Scientist: The target is a rhodanese domain-containing protein from Planctomycetota.

Target sequence: MKRMQKVTRIVGLCLVATIGLTGCAAQDGPPITEVKSAAALQEQMAAGVMVIHALDAEHYAKGHVPGAINIDYEKMTPEMLPAEKNKPMVFYCAGGMCPVGRMAANKARSWGYTNVSVYEGGIKDWRAAGMNVEYGSEPRP

Starting minibinder: SEREDEQMYRFWRLLSRGRPEEAYRYLLRVYLRSPRRRRRYGGKAELDRAVRRIYEEALRDVREQ

Here is the predicted structure of the unmutated complex.
């Protein structure tokens, strides 16, 4: 039987068969959206969005959005993200030519997260907007 | 595309680790070998200028970090 002849009639088949069928979980979330400015990011932060700095700890320590957590894209696993697949999340990185925020957001999307955004302007745009910047290797909630 | 993002990530990473000459050579190679990018720019001179502009802006951004 199909299955997985794609998505057809998969309702209620998430716990499929032992034999040779694939698991039911591997659906990408909807396309990521863009947070277009520091002000827009601040609004989402006031609403409680989880903000994720996607570069390594050294870059994180040299300046990050207040309250952002650090998840290094190269080490990112599903266990590092919230169990709730609909939790709002915004990924970012350095800005400019750095693609890592988008790459991390798309990786989360590939694991089925449904409310994922990228702040393409990154820390560069945040600083240019005159916003407060936190420093150090420890996240401050 | 995902391939283009990975190429730009490697470029950015070379810059951020203090290897700007290697980053420039890599970016130029990626652009010269990309049919999509070649179609966007009308000739080698235009493509070379585009690559240098991208490189110089990215280098400036990294240095301001």
């Amino acid at each position: 039987m199909k299955r997985m002849q794609k998505v057809t009639r998969i309702v209620g088949l998430c716990l499929v068969a032992t034999i040779g069928l694939t698991g039911c979980a591997a659906q990408d979330g909807p396309p990521i959206t863009e947070v277009k400015s520091a002000a827009a990011l601040q609004e989402q932060m006031a609403a409680g969005v989880m903000v994720i700095h996607a570069l390594d700890a050294e870059h994180y320590a040299k300046g990050h959005v207040p309250g952002a957590i650090n998840i290094d894209y190269e080490k990112m696993t599903p266990e590092m993200l919230p169990a709730e697949k609909n939790k709002p999340m915004v990924f970012y990185c350095a800005g400019g030519m750095c693609p890592v925020g988008r790459m991390a957001a798309n990786k989360a999307r590939s694991w089925g997260y449904t409310n994922v955004s990228v702040y393409e302007g990154g820390i560069k745009d945040w600083r240019a907007a005159g916003m407060n910047v936190e420093y150090g290797s420890e996240p401050r909630p | 595309s995902e391939r283009e993002d990975e190429q730009m990530y490697r470029f950015w990473r070379l810059l951020s680790r203090g290897r700007p000459e290697e980053a420039y050579r890599y970016l130029l190679r990626v652009y010269l070998r990309s049919p999509r990018r070649r179609r966007r720019y009308g000739g080698k001179a235009e493509l070379d200028r585009a690559v240098r502009r991208i490189y110089e802006e990215a280098l400036r951004d990294v240095r301001e970090q």

All structures and binding outcomes here are computed predictions, not measurements.

Does Asp5→Tyr with Gln65→Arg weaken binding? Asp5, in the binder's first helix, forms a salt bridge with the target's Arg102 and touches Met103. Gln65, at the binder's tip, grazes the target's Ala94 and Ile123.

Colleague: Yes, sharply, by prediction, and no reliable bound structure emerges. Tyrosine cannot keep the salt bridge, but either edit could be responsible. Neither is kept.

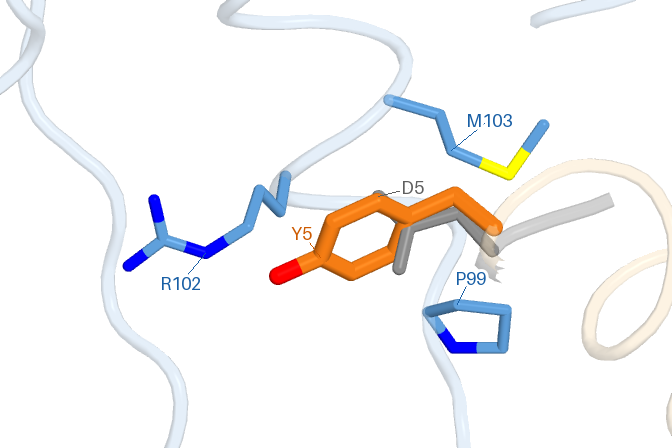
Asp5→Tyr beside the target's Pro99, Arg102 and Met103, with the old side chain gray, the new one orange and target residues blue. Dashes in these pictures mark polar contacts in a single prediction; some don't hold up in repeat predictions, and the text doesn't count them.

Scientist: Could Ala58→Thr weaken the interaction? Ala58, in the binder's fourth helix, rests against the target's Met97.

Colleague: Unlikely; it is predicted to strengthen it. Threonine touches the same methionine, perhaps more snugly, though the contacts don't explain the gain. This mutant becomes the running best.

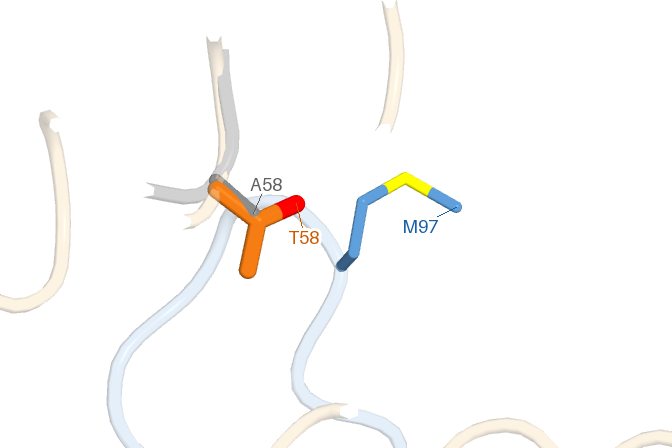
Ala58→Thr beside the target's Met97.

Scientist: Estimate the effect of Asp61→Pro. Asp61, also in the fourth helix, lies against the target's Lys124 and forms a salt bridge with it.

Colleague: It likely impairs binding severely, with no dependable placement predicted. Proline removes the negative charge and may also distort the helix. Asp61 stays.

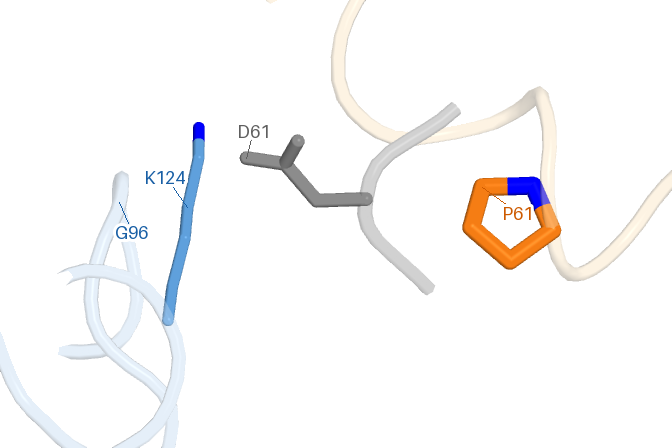
Asp61→Pro overlaid on the earlier design's pose, near the target's Gly96 and Lys124.

Scientist: Suppose Asp61→Arg replaced that partner of Lys124 instead. What would happen?

Colleague: Predicted binding would fall steeply, again without a trustworthy complex. Arginine suits helices but would repel the lysine. Both substitutions remove the salt bridge, suggesting that it matters, so we keep aspartate.

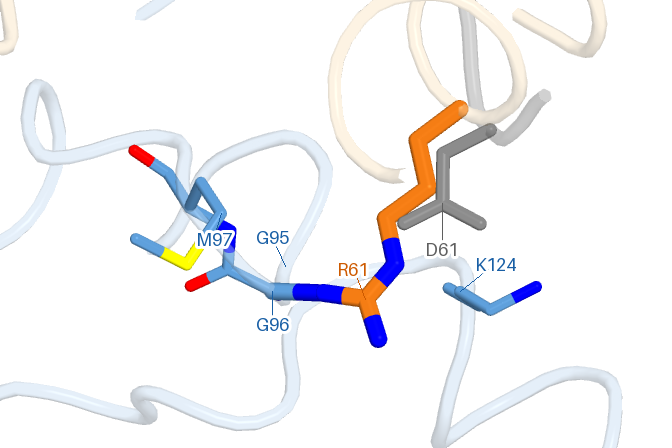
Asp61→Arg near the target's Gly96, Met97 and Lys124.

Scientist: Is Asp5→Glu with Gln65→Tyr an improvement? In the running best, Asp5 touches the target's Pro99 and Met103 and pairs with Arg102, while Gln65 makes no lasting contact.

Colleague: Yes, a predicted improvement, and both edits carry forward. Glu5 keeps aspartate's contacts. Tyr65 hydrogen-bonds to the target's His53 and the backbone of His59, and nestles against His59, Lys62, Ala94 and Ile123. That new patch is suggestive, but this mutant alone cannot assign the credit.

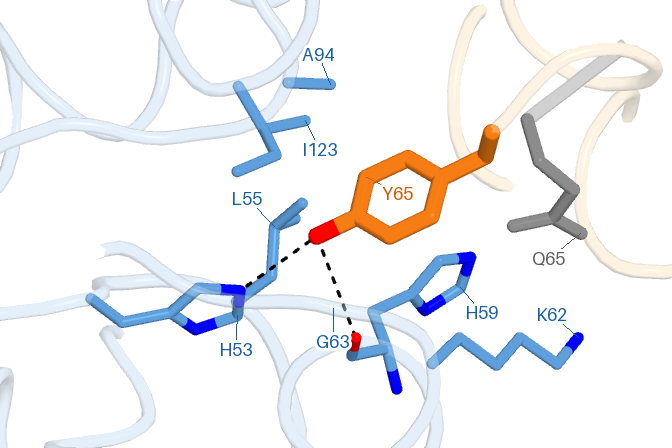
Gln65→Tyr among the target's His53, His59, Lys62, Ala94 and Ile123.

Scientist: Does Tyr65→Leu weaken binding, given tyrosine's hydrogen bonds and packing there?

Colleague: Yes, the prediction is weaker. Leucine still touches the target's His59 and Ala94, but loses the hydrogen bonds and the reach to Lys62 and Ile123. A smaller, purely hydrophobic group seems only a partial substitute, so Tyr65 remains.

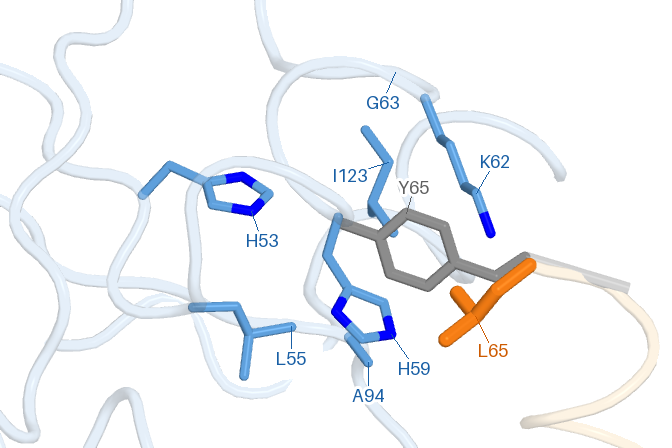
Tyr65→Leu among the target's His53, His59, Lys62, Ala94 and Ile123.

Scientist: Could Glu5→Tyr with Glu6→Arg weaken the interaction? Glu5 pairs with the target's Arg102 and touches Pro99 and Met103. Glu6, next along the helix, hydrogen-bonds to the target's Tyr73 and touches Met103.

Colleague: Unlikely; predicted binding stays similar, and the running best is unchanged. Tyr5 lies against Pro99, Arg102 and Met103, while Arg6 only brushes Met103. The lost salt bridge and hydrogen bond appear dispensable in this design.

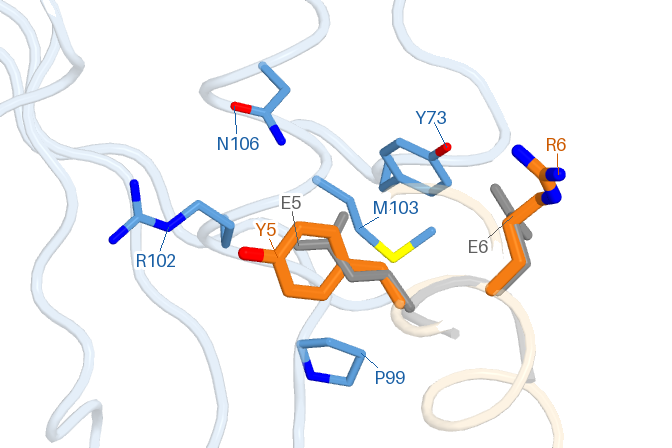
Glu5→Tyr and Glu6→Arg near the target's Tyr73, Pro99, Arg102 and Met103.

Scientist: Estimate the effect of Tyr65→Gln, which restores the starting residue in place of the ring bonded to the target's His53 and His59.

Colleague: Predicted binding drops greatly, so tyrosine stays. Glutamine merely skims the target's His59 and Ala94, probably lacking the broad surface this patch favors. With Glu5 still present, this points to Tyr65 as the source of the earlier pair's gain.

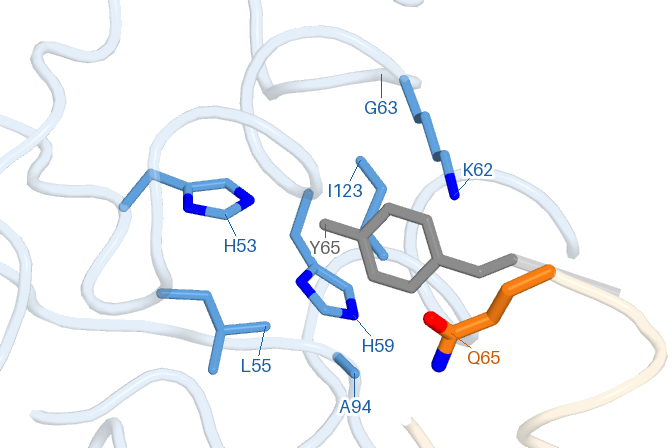
Tyr65→Gln among the target's His53, His59, Lys62, Ala94 and Ile123.

Scientist: Suppose Tyr9→Arg and Ser16→His were introduced into the first helix. Tyr9 touches the target's Tyr73, Pro99, Val100 and Met103 and hydrogen-bonds to Glu74. Ser16 grazes the target's His59.

Colleague: Binding is predicted to weaken drastically, leaving no credible arrangement. Losing the ring or crowding His59 might contribute, but this mutant cannot separate them. Both edits are dropped.

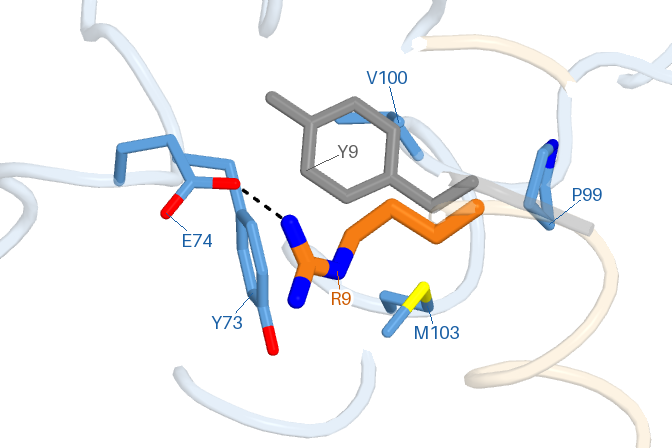
Tyr9→Arg near the target's Tyr73, Glu74, Pro99, Val100 and Met103.

Scientist: Is Trp12→Arg with Tyr65→Gln an improvement? Trp12, in the first helix, sits against the target's Leu55, His59, Ala94 and Cys98. Tyr65 shares His59 and Ala94 and bonds to His53.

Colleague: No, a large predicted regression, with no convincing complex, and neither edit is kept. Gln65 is already costly alone, so this says little about Arg12.

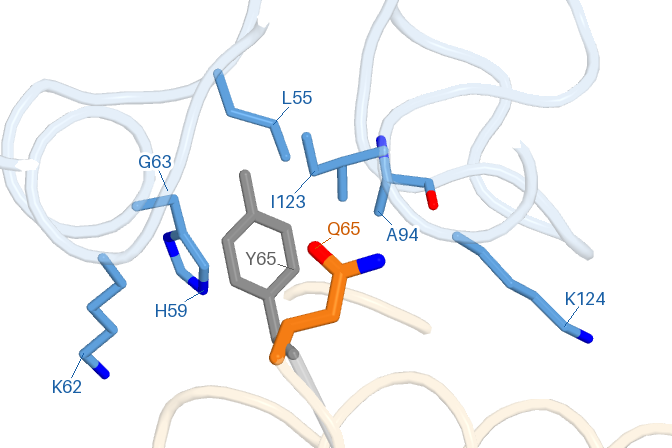
Tyr65→Gln overlaid on the earlier design's pose, near the target's His59, Lys62, Ala94 and Ile123.

Scientist: Does Trp12→Arg alone, at that site by Leu55 and Cys98, weaken binding?

Colleague: Yes, heavily in the prediction, and the binder's position is again uncertain. A flexible, charged chain probably cannot replace a broad ring on this largely nonpolar surface. Trp12 stays.

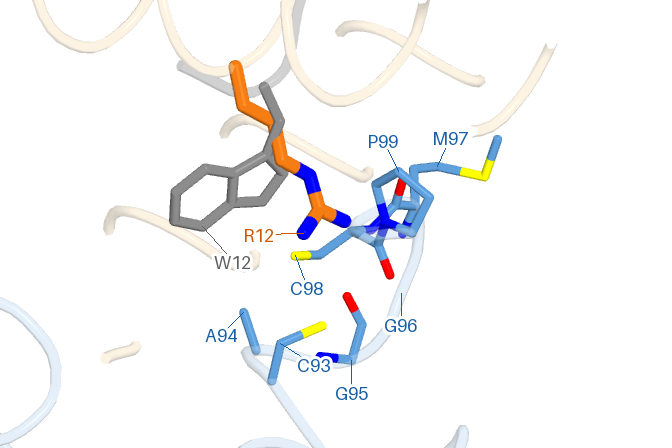
Trp12→Arg overlaid on the earlier design's pose, near the target's Ala94, Met97, Cys98 and Pro99.

Scientist: Could Glu6→Leu weaken the interaction? Glu6 has that hydrogen bond to the target's Tyr73 and contact with Met103.

Colleague: Unlikely; binding is expected to stay similar. Leucine keeps the Met103 contact without the hydrogen bond, which seems to contribute little. The running best keeps Glu6.

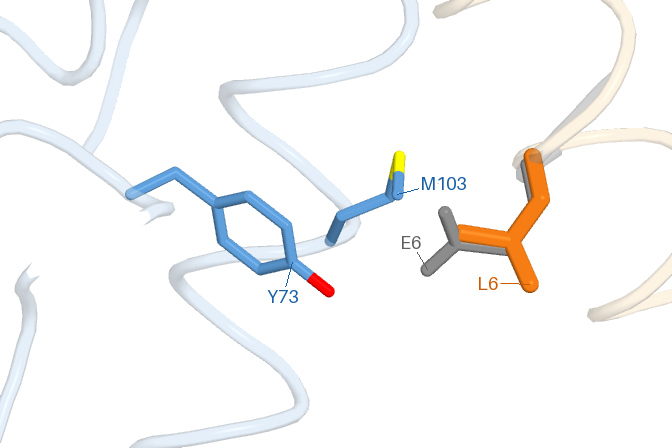
Glu6→Leu beside the target's Tyr73 and Met103.

Scientist: Estimate the effect of Glu5→Arg, reversing the charge paired with the target's Arg102.

Colleague: It likely maintains predicted binding and is not adopted. Arg5 lies against the target's Pro99, Arg102 and Met103 despite the nearby like charge. The binder's Glu2 also gains a hydrogen bond to the target's Asn106, which may offset some repulsion.

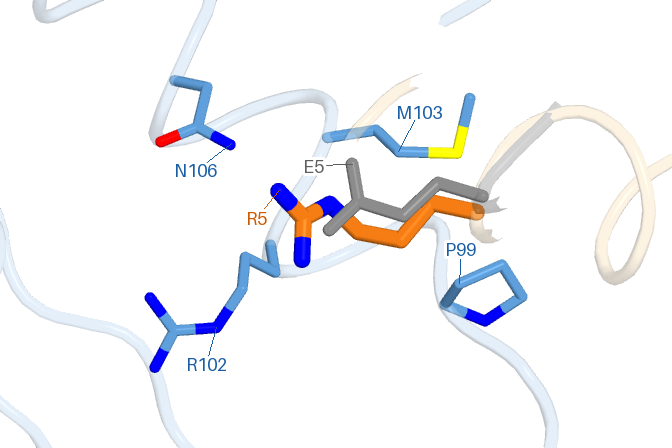
Glu5→Arg near the target's Pro99, Arg102, Met103 and Asn106.

Scientist: Suppose Glu5→Gly removed the side chain that meets Pro99, Arg102 and Met103 altogether.

Colleague: The prediction shows little change. Glycine hardly reaches the target's Pro99 and Met103 and forms no salt bridge, suggesting that glutamate adds little net benefit here. The running best stands.

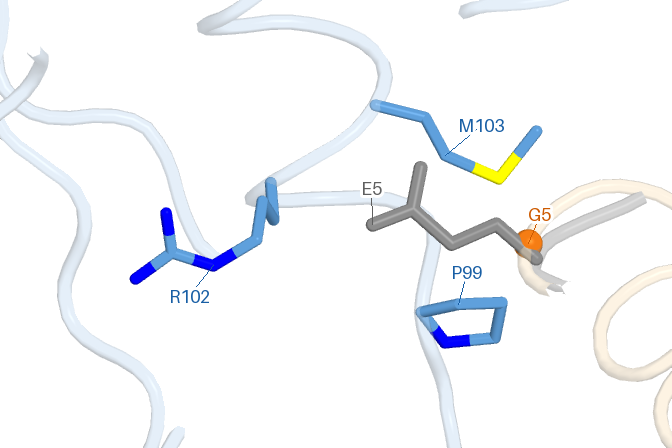
Glu5→Gly near the target's Pro99, Arg102 and Met103.

Scientist: Is Glu6→Asp an improvement, shortening the acid that reaches the target's Tyr73 and Met103?

Colleague: No; predicted binding is neither better nor worse, so Glu6 stays. Aspartate loses the hydrogen bond and only grazes Met103. With arginine and leucine also tolerated, this position looks peripheral.

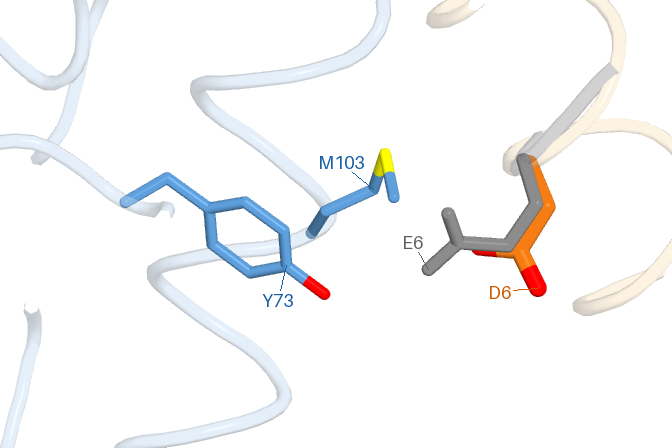
Glu6→Asp beside the target's Tyr73 and Met103.

Scientist: Does Tyr9→Arg alone weaken binding? It replaces the ring that bonds to the target's Glu74 and touches Tyr73, Pro99, Val100 and Met103.

Colleague: No, predicted binding looks unaffected, and we retain Tyr9. Arginine loses Pro99 but keeps Tyr73, Val100 and Met103, and a salt bridge to Glu74 probably compensates. The binder's Tyr65 gains contact with the target's Leu55 and loses its bond to the His59 backbone. The earlier collapse therefore seems to involve Ser16→His, alone or in combination.

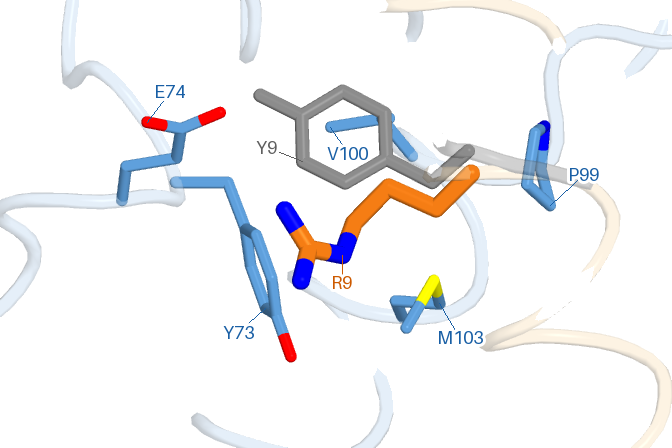
Tyr9→Arg near the target's Tyr73, Glu74, Pro99, Val100 and Met103.

Scientist: Could Trp12→Leu weaken the interaction? Tryptophan spans the target's Leu55, His59, Ala94 and Cys98.

Colleague: Yes, it is predicted to weaken it greatly. Leucine reaches only Cys98, although the binder's Tyr65 picks up Leu55. Taken with the arginine result, this suggests the site needs a large, flat ring as well as hydrophobicity. Trp12 is retained.

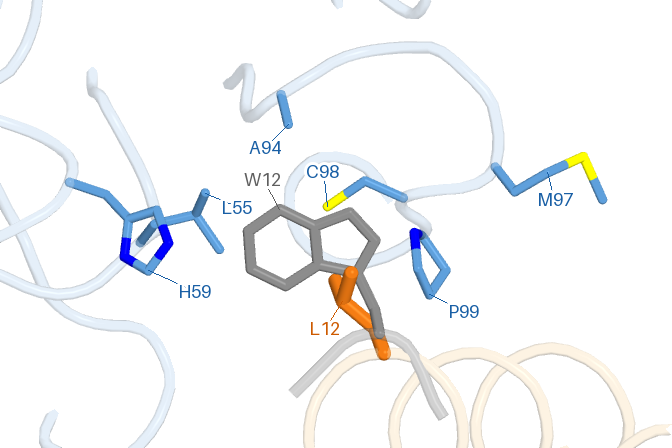
Trp12→Leu near the target's Leu55, His59, Ala94 and Cys98.

Scientist: Estimate the effect of Glu5→Asp, restoring the starting residue. Glu5 touches the target's Pro99 and Met103 and pairs with Arg102.

Colleague: It likely improves predicted binding, and becomes the running best. Aspartate makes the same contacts, so they don't explain the gain. Its shorter chain may give up less freedom in forming the salt bridge.

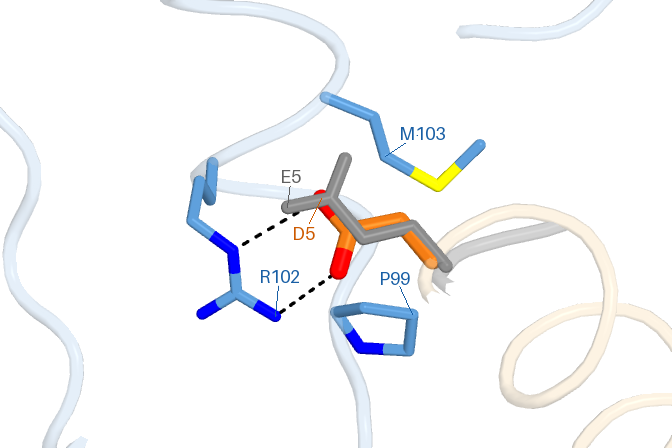
Glu5→Asp beside the target's Pro99, Arg102 and Met103.

Scientist: Which design is best overall?

Colleague: That one, which differs from the start only by Ala58→Thr and Gln65→Tyr. It is predicted to bind far better, with a confidently modelled interface.

Final sequence: SEREDEQMYRFWRLLSRGRPEEAYRYLLRVYLRSPRRRRRYGGKAELDRAVRRIYEETLRDVREY

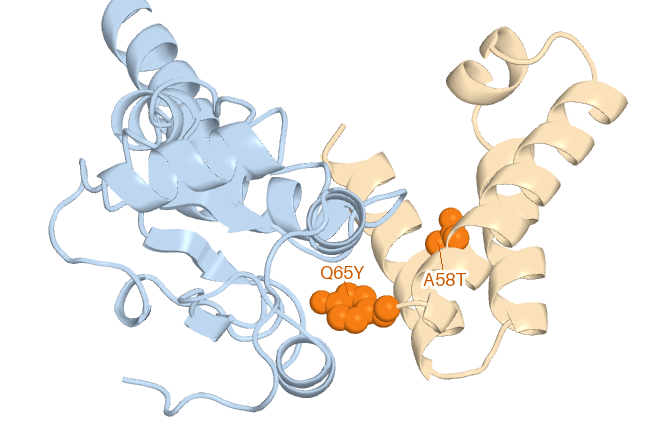
The final complex, with the target pale blue, the binder pale orange and side chains that differ from the start as orange spheres.

Scientist: What does this target want from a binder?

Colleague: The predictions favor two aromatic anchors around the target's His59 and Ala94. The binder's Trp12 covers Leu55 and Cys98, while Tyr65 reaches Lys62 and Ile123 and hydrogen-bonds to His53. They also favor an acid at binder position 61, facing the target's Lys124.

Aspartate does best at position 5, opposite the target's Arg102, although positions 5 and 6 tolerate varied side chains with Tyr65 present. Position 9 accepts tyrosine or arginine, each combining packing with a polar link to the target's Glu74. Threonine is preferred over alanine at 58, though it makes no clear contact in the final model. The binder's Met8 and Ile54 meet the target's Met97, and its Arg13 pairs with Glu74, but these three are untested.

The predictions argue against replacing either aromatic anchor with a smaller or charged side chain, against proline or arginine at 61, and, less certainly, against histidine at 16.